# Designing an antibody against a START-like domain protein

The target is a START-like domain-containing protein from Bacteroidota.

Target sequence: MLQEKFHIEFLMGNATQSSLWRMISQIDGLSEWFADDVTMDETESIYTFTWGKSQSQAEIIQIKPQTNIRYRWLDDDEDVYFEFRLRKLDLSGEMTLEITDFAEPDEKGDSIILWESQIEEMKRRLGV

Starting antibody Fv: VH: QVQLVQSGAEVKKPGSSVKVSCKASGGSLKSYFISWVRQAPGQGLEYLGEVNMKQGIANYNKKFKGRVTITADKSTSTAYMELSSLRSEDTAVYYCARTFQIAAFPFFFGQYWGQGTMVTVSS VL: DVVMTQSPLSLPVTLGQPASISCRSSQSLLDRFGYTLLNWFQQRPGQSPRRLIYKASTLDSGVPDRFSGSGSGTDFTLKISRVEAEDVGVYYCMQDTRDWATFGQGTKLEIK

Predicted complex (target, then binder):
């Protein structure tokens, strides 16, 4: 296993905690920025993400409402996941979004660029 | 370092089928797609389809509707492309390529390529 | 299908001089997420394709910085600031924003 855990933190301007929570946890919110379409199974624990022709399924493996949500792509190793975490900065009161992900060392730079691009889309959709 | 190693060259008769394998060595613990592309002699590149290596979900170019089947064996990290009802115009080098899934995106085609498998269809 | 059209199809260049390859798509390649999923590939004689650029302008790892990509919407350009002997081959643009990927016809770069 040659996967390196990494964290990225984004300032989310004047976005509210509830609006950010919808964008990272709900299928309608995720469909606005993360994928072209998101559906869920009967247990509401497995999401199917669609990008054009491509699909991948992920399971929600940890959830603390309004705080953080952790996903694992189905059949990925139990040691890897991706996670969104919301925080409020002490001084400014601005919301932040922390992303935890895993990448091989030679793929980490590309992963960060992709997250930056995706979060720019989320911010655009939120008007922040 | 990721490497994609394909099965050897094949000579086939019209009407038969061919199955080409693509083994990903150096493996990723995360999901990725293997895409298939072909190149007829002296011609450009043509996309055939892809498969999610962990989940087995496949997508195809409509041009090959009903003739191409793409599968994954996750226990061996091997993708397979089977093309049926072969015609002489199916003579080509068949490549597999890894579609990069970073940060939950399966978008970035062609980071790694196999060496190619020549399939010759002749009577 | 999204049609990708390259020009020129044949490009003789003197060593050390710049080269420019155009690619035009029949539809905008800007997706709803703000990405432009336009890639450039190099295929040297007898070799598998190699990705040079993705997202229209992002240079792939290990690709020399004399290569650059630009453009948006439907019009894209690959540039080589100073052509070297190792740059001989066929260059393809490719889109991956719709049902399946499509490639341009290829531009054969030769040293004259």
């Amino acid at each position: 296993m040659l996967q390196e855990k990494f964290h990225i933190e984004f300032l989310m301007g004047n976005a509210t905690q509830s609006s950010l929570w919808r964008m990272i946890s709900q299928i309608d919110g995720l469909s606005e920025w993360f994928a072209d379409d998101v559906t869920m199974d009967e247990t509401e624990s497995i999401y199917t993400f669609t990008w054009g022709k491509s699909q991948s399924q992920a399971e929600i493996i940890q959830i603390k409402p309004q705080t953080n949500i952790r996903y694992r792509w189905l059949d990925d190793d139990e040691d890897v996941y991706f996670e969104f975490r919301l925080r409020k900065l002490d001084l400014s009161g601005e919301m932040t979004l922390e992303i935890t992900d895993f990448a091989e060392p030679d793929e980490k730079g590309d992963s960060i660029i992709l997250w930056e691009s995706q979060i720019e889309e989320m911010k655009r959709r939120l008007g922040v | 370092q990721v490497q994609l190693v394909q099965s050897g060259a094949e000579v086939k008769k019209p009407g038969s089928s061919v199955k080409v394998s693509c083994k990903a060595s150096g493996g990723s613990l995360k999901s990725y797609f293997i895409s298939w592309v072909r190149q007829a002699p002296g011609q450009g590149l043509e996309y055939l389809g892809e498969v999610n290596m962990k989940q087995g979900i496949a997508n195809y170019n409509k041009k090959f509707k009903g003739r191409v089947t793409i599968t994954a064996d996750k226990s061996t990290s091997t993708a397979y492309m089977e093309l049926s009802s072969l015609r002489s115009e199916d003579t080509a080098v068949y490549y597999c390529a890894r579609t990069f899934q970073i940060a939950a995106f399966p978008f970035f085609f062609g980071q790694y390529w196999g060496q190619g498998t020549m399939v010759t269809v002749s009577s | 299908d999204v049609v990708m059209t390259q020009s020129p199809l044949s490009l003789p260049v003197t060593l050390g001089q710049p080269a420019s390859i155009s690619c035009r798509s029949s539809q905008s390649l800007l997706d709803r997420f703000g990405y432009t999923l336009l890639n450039w590939f190099q295929q040297r004689p007898g070799q598998s394709p190699r990705r040079l650029i993705y997202k229209a302008s992002t240079l792939d790892s290990g690709v020399p910085d004399r290569f650059s990509g630009s453009g948006s919407g439907t019009d894209f350009t690959l540039k080589i600031s100073r052509v070297e002997a190792e740059d001989v081959g066929v260059y393809y643009c490719m889109q991956d924003t719709r049902d399946w990927a499509t490639f341009g016809q290829g531009t054969k770069l030769e040293i004259k």

The site spans helices, strands and loops. It mixes acidic residues, including Asp75, Asp76, Asp101, Glu107 and Asp110, with hydrophobic ones such as Trp51, Trp73, Leu114 and Trp115.

Nothing here is measured: both structures and binding outcomes are computed. Numbering runs sequentially along each chain, and antibody residues are marked heavy or light. Each step applies script-chosen substitutions to the incumbent, the best design so far, and only improvements carry forward. The starting antibody has no reliable pose, so its contacts are unknown.

Step 1. Is binding enhanced by heavy Q55R in CDR-H2 together with heavy A104G in CDR-H3? Prediction: No, essentially unaltered. Adding a positive charge and removing a methyl group leaves the pose uncertain.

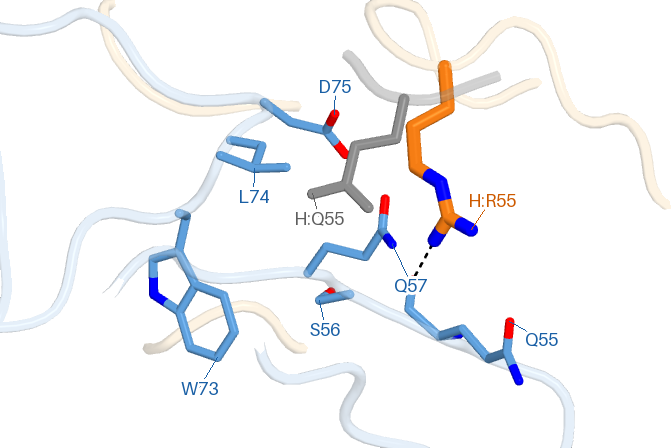
Heavy Q55R, old side chain gray and new orange, with target Ser56, Trp73 and Asp75 in blue. These views use one predicted model apiece and draw its polar contacts as dashes; the description keeps to bonds found in a majority of the models.

Step 2. Heavy F105E trades a CDR-H3 aromatic ring for an acid. Is this variant a stronger binder? Prediction: No, it's weaker. There are no dependable contacts to explain why, but the position may prefer a nonpolar side chain.

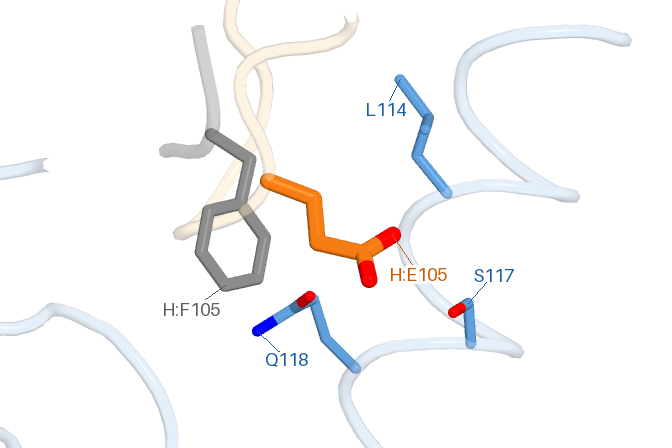
Heavy F105E, with the old binder overlaid on the new pose, and target Leu114, Ser117 and Gln118.

Step 3. True or false: relative to the incumbent, heavy F105S plus light R32A in CDR-L1 would favor binding. Prediction: False; they would disfavor it. Two large side chains shrink together, and the unresolved pose cannot show which matters.

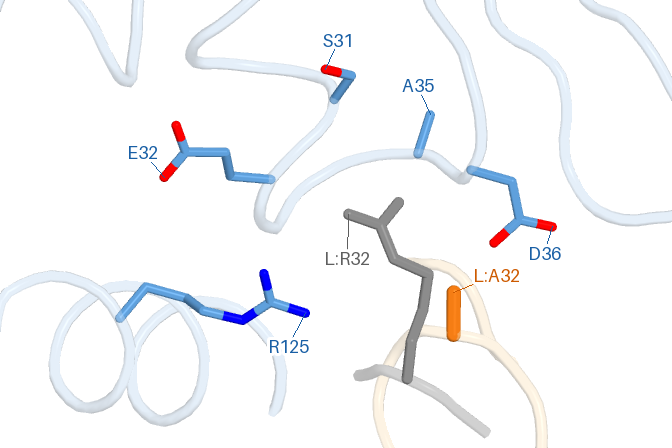
Light R32A with target Ser31, Glu32 and Asp36.

Step 4. Does heavy A104G alone leave binding unchanged? Prediction: Yes, about unchanged. The methyl group seems to matter little at this stage, and the starting design remains the incumbent.

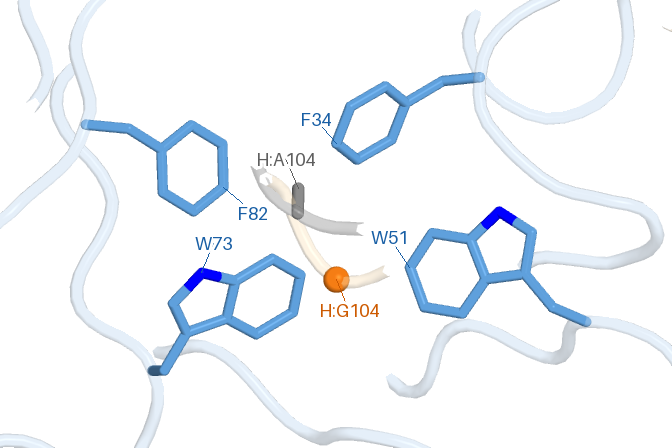
Heavy A104G with target Phe34, Trp51, Trp73 and Phe82.

Step 5. Would heavy F100M, Q101R and Y112F, all in CDR-H3, make a stronger or a weaker candidate? Prediction: Stronger, it seems, and this becomes the incumbent. A defined pose emerges in which heavy Arg101 hydrogen-bonds to target Ser56, lies against Trp73 and forms a salt bridge with Asp76. Heavy Met100 and Phe112 only graze the target. Arginine plausibly suits this aromatic, acidic patch, though its contribution is not isolated.

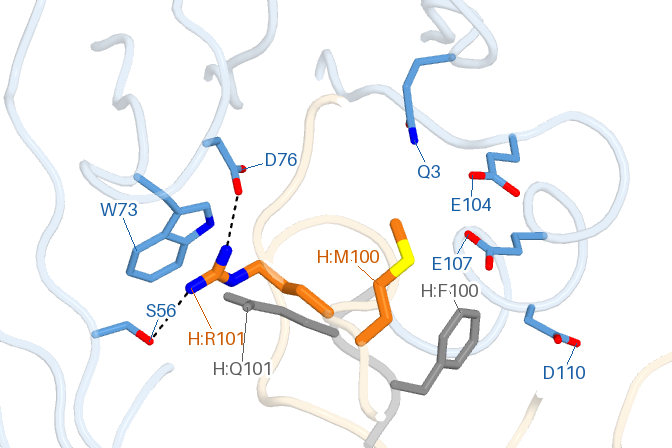
Heavy Q101R and F100M with target Ser56, Trp73, Asp76 and Glu107.

Step 6. Heavy F112Y restores tyrosine where phenylalanine brushes target Glu107. Is binding enhanced? Prediction: Yes, enhanced, and the reversion is kept. Heavy Tyr112 hydrogen-bonds to target Asp106, probably the benefit of regaining its hydroxyl. Elsewhere, light Phe33 picks up contact with target Glu121.

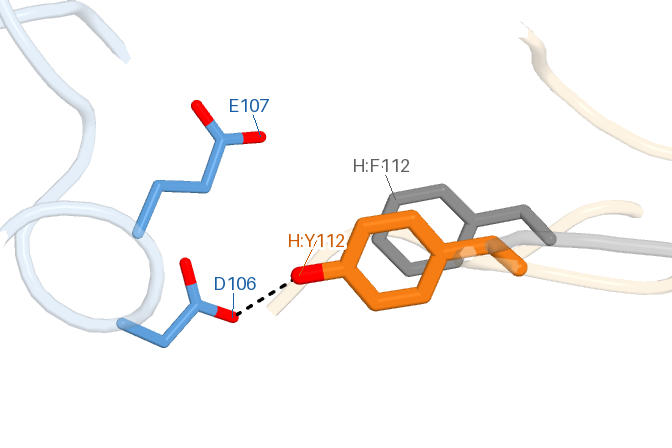
Heavy F112Y with target Asp106 and Glu107.

Step 7. Heavy S31R comes with light D31K and S61N. Heavy Ser31 rests against target Asp75 and bonds through its backbone to Asp76. Light Asp31 sits near the similarly charged target Asp36, while the light Ser61 backbone hydrogen-bonds to target Asp110. Is this variant a stronger binder? Prediction: No, it's far weaker. The pose becomes uncertain. The larger side chains may crowd those backbone bonds, outweighing any relief from charge repulsion.

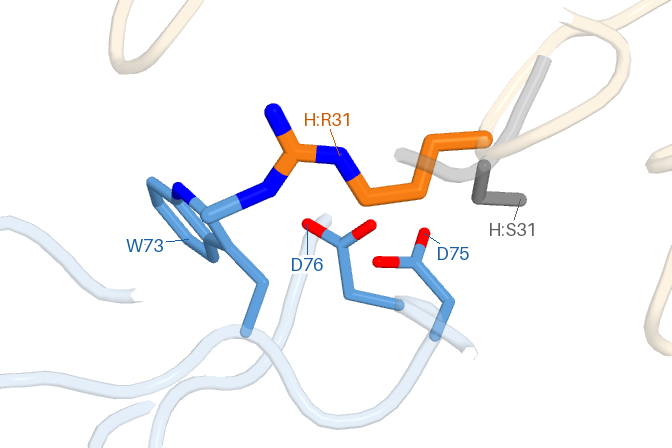
Heavy S31R with target Trp73, Asp75 and Asp76.

Step 8. Next come heavy K30N and F105Y with light R32Y. Heavy Lys30 forms a salt bridge with target Asp101, and heavy Phe105 nestles among target Phe34, Leu114, Trp115 and Gln118. Light Arg32 hydrogen-bonds to the target backbone at Ser31 and Asp36. True or false: these substitutions would favor binding. Prediction: False; they would strongly disfavor it. No dependable pose remains. Losing two positive charges could be responsible, as could putting a hydroxyl into a largely hydrophobic patch.

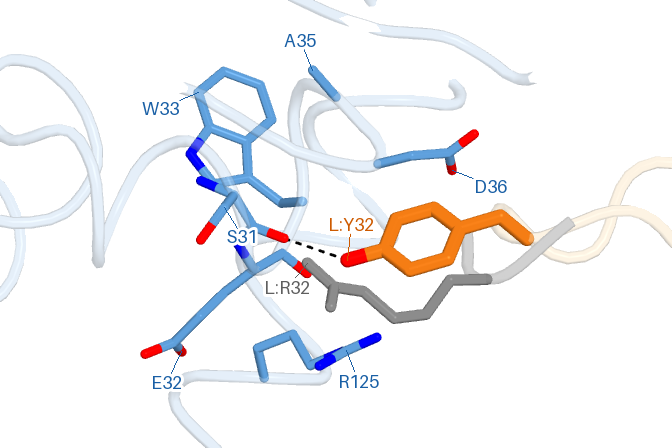
Light R32Y with target Ser31, Asp36 and Arg125.

Step 9. Light F33Y adds a hydroxyl to a ring touching target Ser31, Glu32, Trp33, Ala35, Asp36, Glu121 and Arg125. Light Y54F removes one from a framework residue that skims target Asp110. Does the pair leave binding unchanged? Prediction: No, binding goes up, and both are kept. Light Tyr33 hydrogen-bonds to the target Ser31 backbone as light Arg32 gives up its own bond there. Light Phe54 settles against target Asp110. Either the new bond or the closer packing could explain the gain.

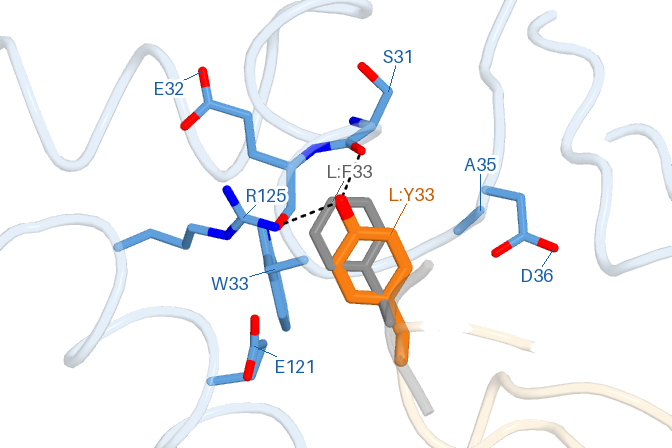
Light F33Y with target Ser31, Trp33, Asp36 and Arg125.

Step 10. Heavy K30S shortens a CDR-H1 lysine that pairs with target Asp101, hydrogen-bonds to the Phe102 backbone, and lies along Gln3, Asp76 and Phe102. Would this be a stronger or a weaker candidate? Prediction: Much weaker, it seems. This substitution alone makes the pose unreliable, suggesting that lysine's reach and charge anchor the loop.

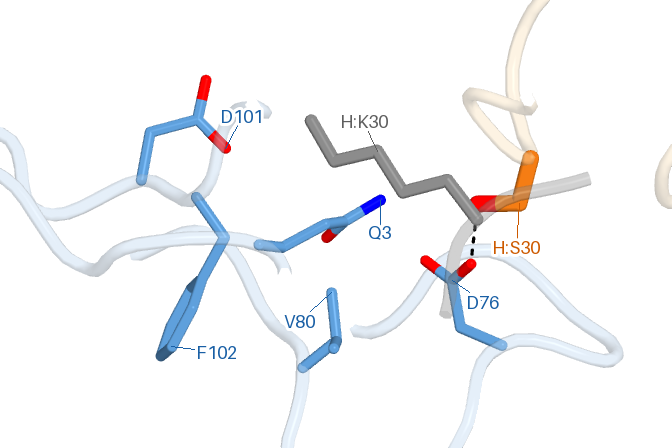
Heavy K30S with target Gln3, Asp76, Asp101 and Phe102.

Step 11. Heavy G26V, R98E and R101K arrive together. Heavy Gly26 shares a backbone hydrogen bond with target Met1, heavy Arg98 forms salt bridges with target Glu104 and Glu107, and heavy Arg101 engages target Ser56 and Trp73. Is binding enhanced? Prediction: No, greatly diminished. The antibody can no longer be placed with confidence. An acid facing two glutamates is a likely cause, although the other substitutions may contribute.

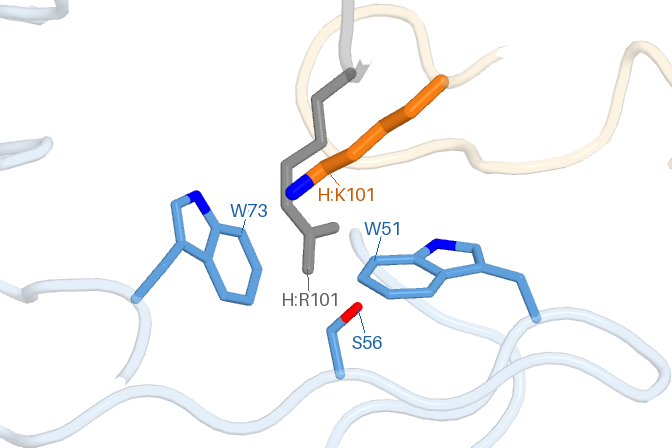
Heavy R101K with target Trp51, Ser56 and Trp73.

Step 12. Heavy S31T changes the serine at target Asp75 and Asp76, while light R98G and D99Y replace CDR-L3 residues that scarcely reach target Lys53. Is this variant a stronger binder? Prediction: No, it's much weaker. All three positions keep their contacts, though light Tyr35 loses a hydrogen bond to the target Phe34 backbone. The contacts hardly explain so large a drop.

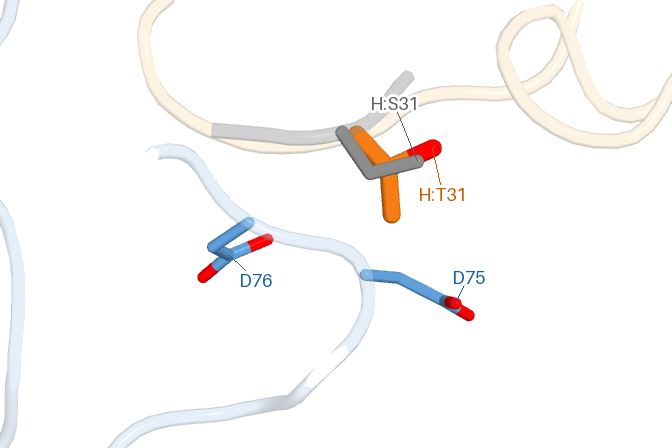
Heavy S31T with target Asp75 and Asp76.

Step 13. Heavy S31G removes that same serine side chain, and heavy F105R replaces the ring beside target Phe34, Leu114, Trp115 and Gln118. True or false: the pair would favor binding. Prediction: False; it would sharply disfavor it. The pose shifts, heavy Gly31 holds no steady contact, and heavy Arg105 lies against target Trp51. Despite some new contacts elsewhere, heavy Ser28 and Leu29 lose their hydrogen bonds to the target. A charged side chain probably suits the hydrophobic patch poorly, and glycine may loosen CDR-H1.

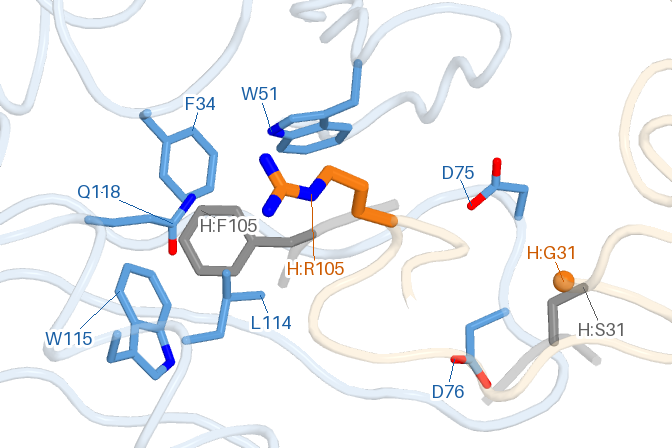
Heavy F105R and S31G with target Trp51, Asp75, Leu114 and Trp115.

Step 14. Heavy G27K replaces a glycine grazing target Met1, Leu2 and Glu104. Light D60K replaces a CDR-L2 acid close to target Asp110. Do they leave binding unchanged? Prediction: No, binding goes up, and both carry forward. Light Lys60 forms a salt bridge with target Asp110, while heavy Lys27 merely brushes target Leu2. Heavy Ala103 and light Phe54 gain packing against target Leu114, though heavy Ala103 and light Tyr33 lose hydrogen bonds. Turning repulsion into attraction is the likeliest reason, but neither substitution is tested alone.

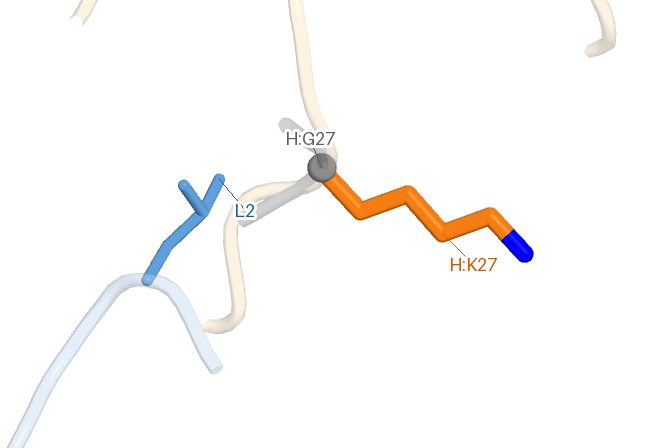
Heavy G27K with target Leu2.

Step 15. Heavy S28V replaces a serine hydrogen-bonded to target Gln3, and heavy F108I replaces a ring resting on target Leu114. Would this be a stronger or a weaker candidate? Prediction: Weaker, it seems. Heavy Val28 only skims target Gln3 and Glu104, and heavy Ile108 finds no lasting contact. The missing hydroxyl, the shorter reach, or both may be responsible.

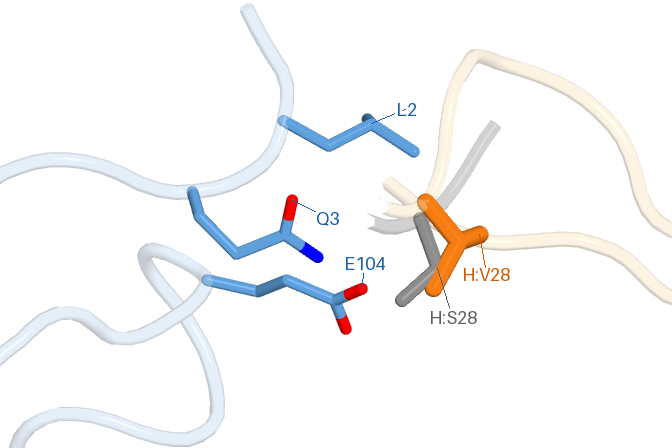
Heavy S28V with target Leu2, Gln3 and Glu104.

The best design comes from step 14 and carries heavy G27K, F100M and Q101R with light F33Y, Y54F and D60K. It is predicted to bind far better than the start, with a confidently modelled interface.

Final sequence: VH: QVQLVQSGAEVKKPGSSVKVSCKASGKSLKSYFISWVRQAPGQGLEYLGEVNMKQGIANYNKKFKGRVTITADKSTSTAYMELSSLRSEDTAVYYCARTMRIAAFPFFFGQYWGQGTMVTVSS VL: DVVMTQSPLSLPVTLGQPASISCRSSQSLLDRYGYTLLNWFQQRPGQSPRRLIFKASTLKSGVPDRFSGSGSGTDFTLKISRVEAEDVGVYYCMQDTRDWATFGQGTKLEIK

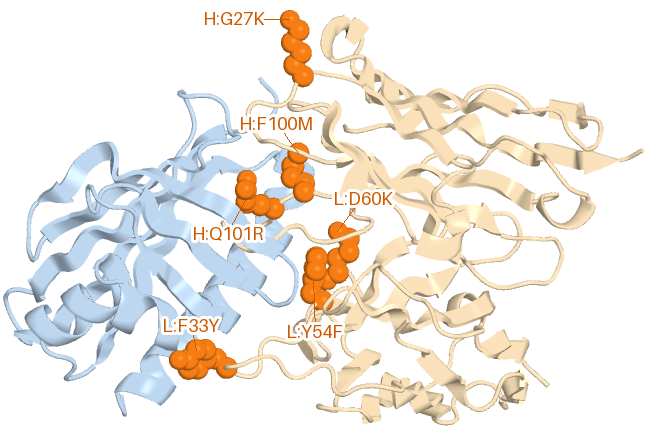
The final complex, target pale blue and antibody pale orange, with side chains that differ from the start as orange spheres.

The predictions favor long, positively charged side chains facing this target's acids. Heavy Lys30 at target Asp101 has the most direct support. Heavy Arg98 likewise pairs with target Glu104 and Glu107, heavy Arg101 with target Asp75 and Asp76, and light Lys60 with target Asp110.

They also favor nonpolar packing around target Leu114 and Trp115, supplied by heavy Ile102, Ala103, Ala104, Phe105 and Phe108 and light Phe54. Heavy Tyr112 offers a hydroxyl to target Asp106, while the small heavy Ser28 and Ser31 help hold CDR-H1 against the target.

The models argue against shortening heavy Lys30 or putting an acid in place of heavy Phe105. Less directly, because the substitutions come in groups, they discourage other polar replacements for that ring, reversing the charge of heavy Arg98, and changing heavy Ser31.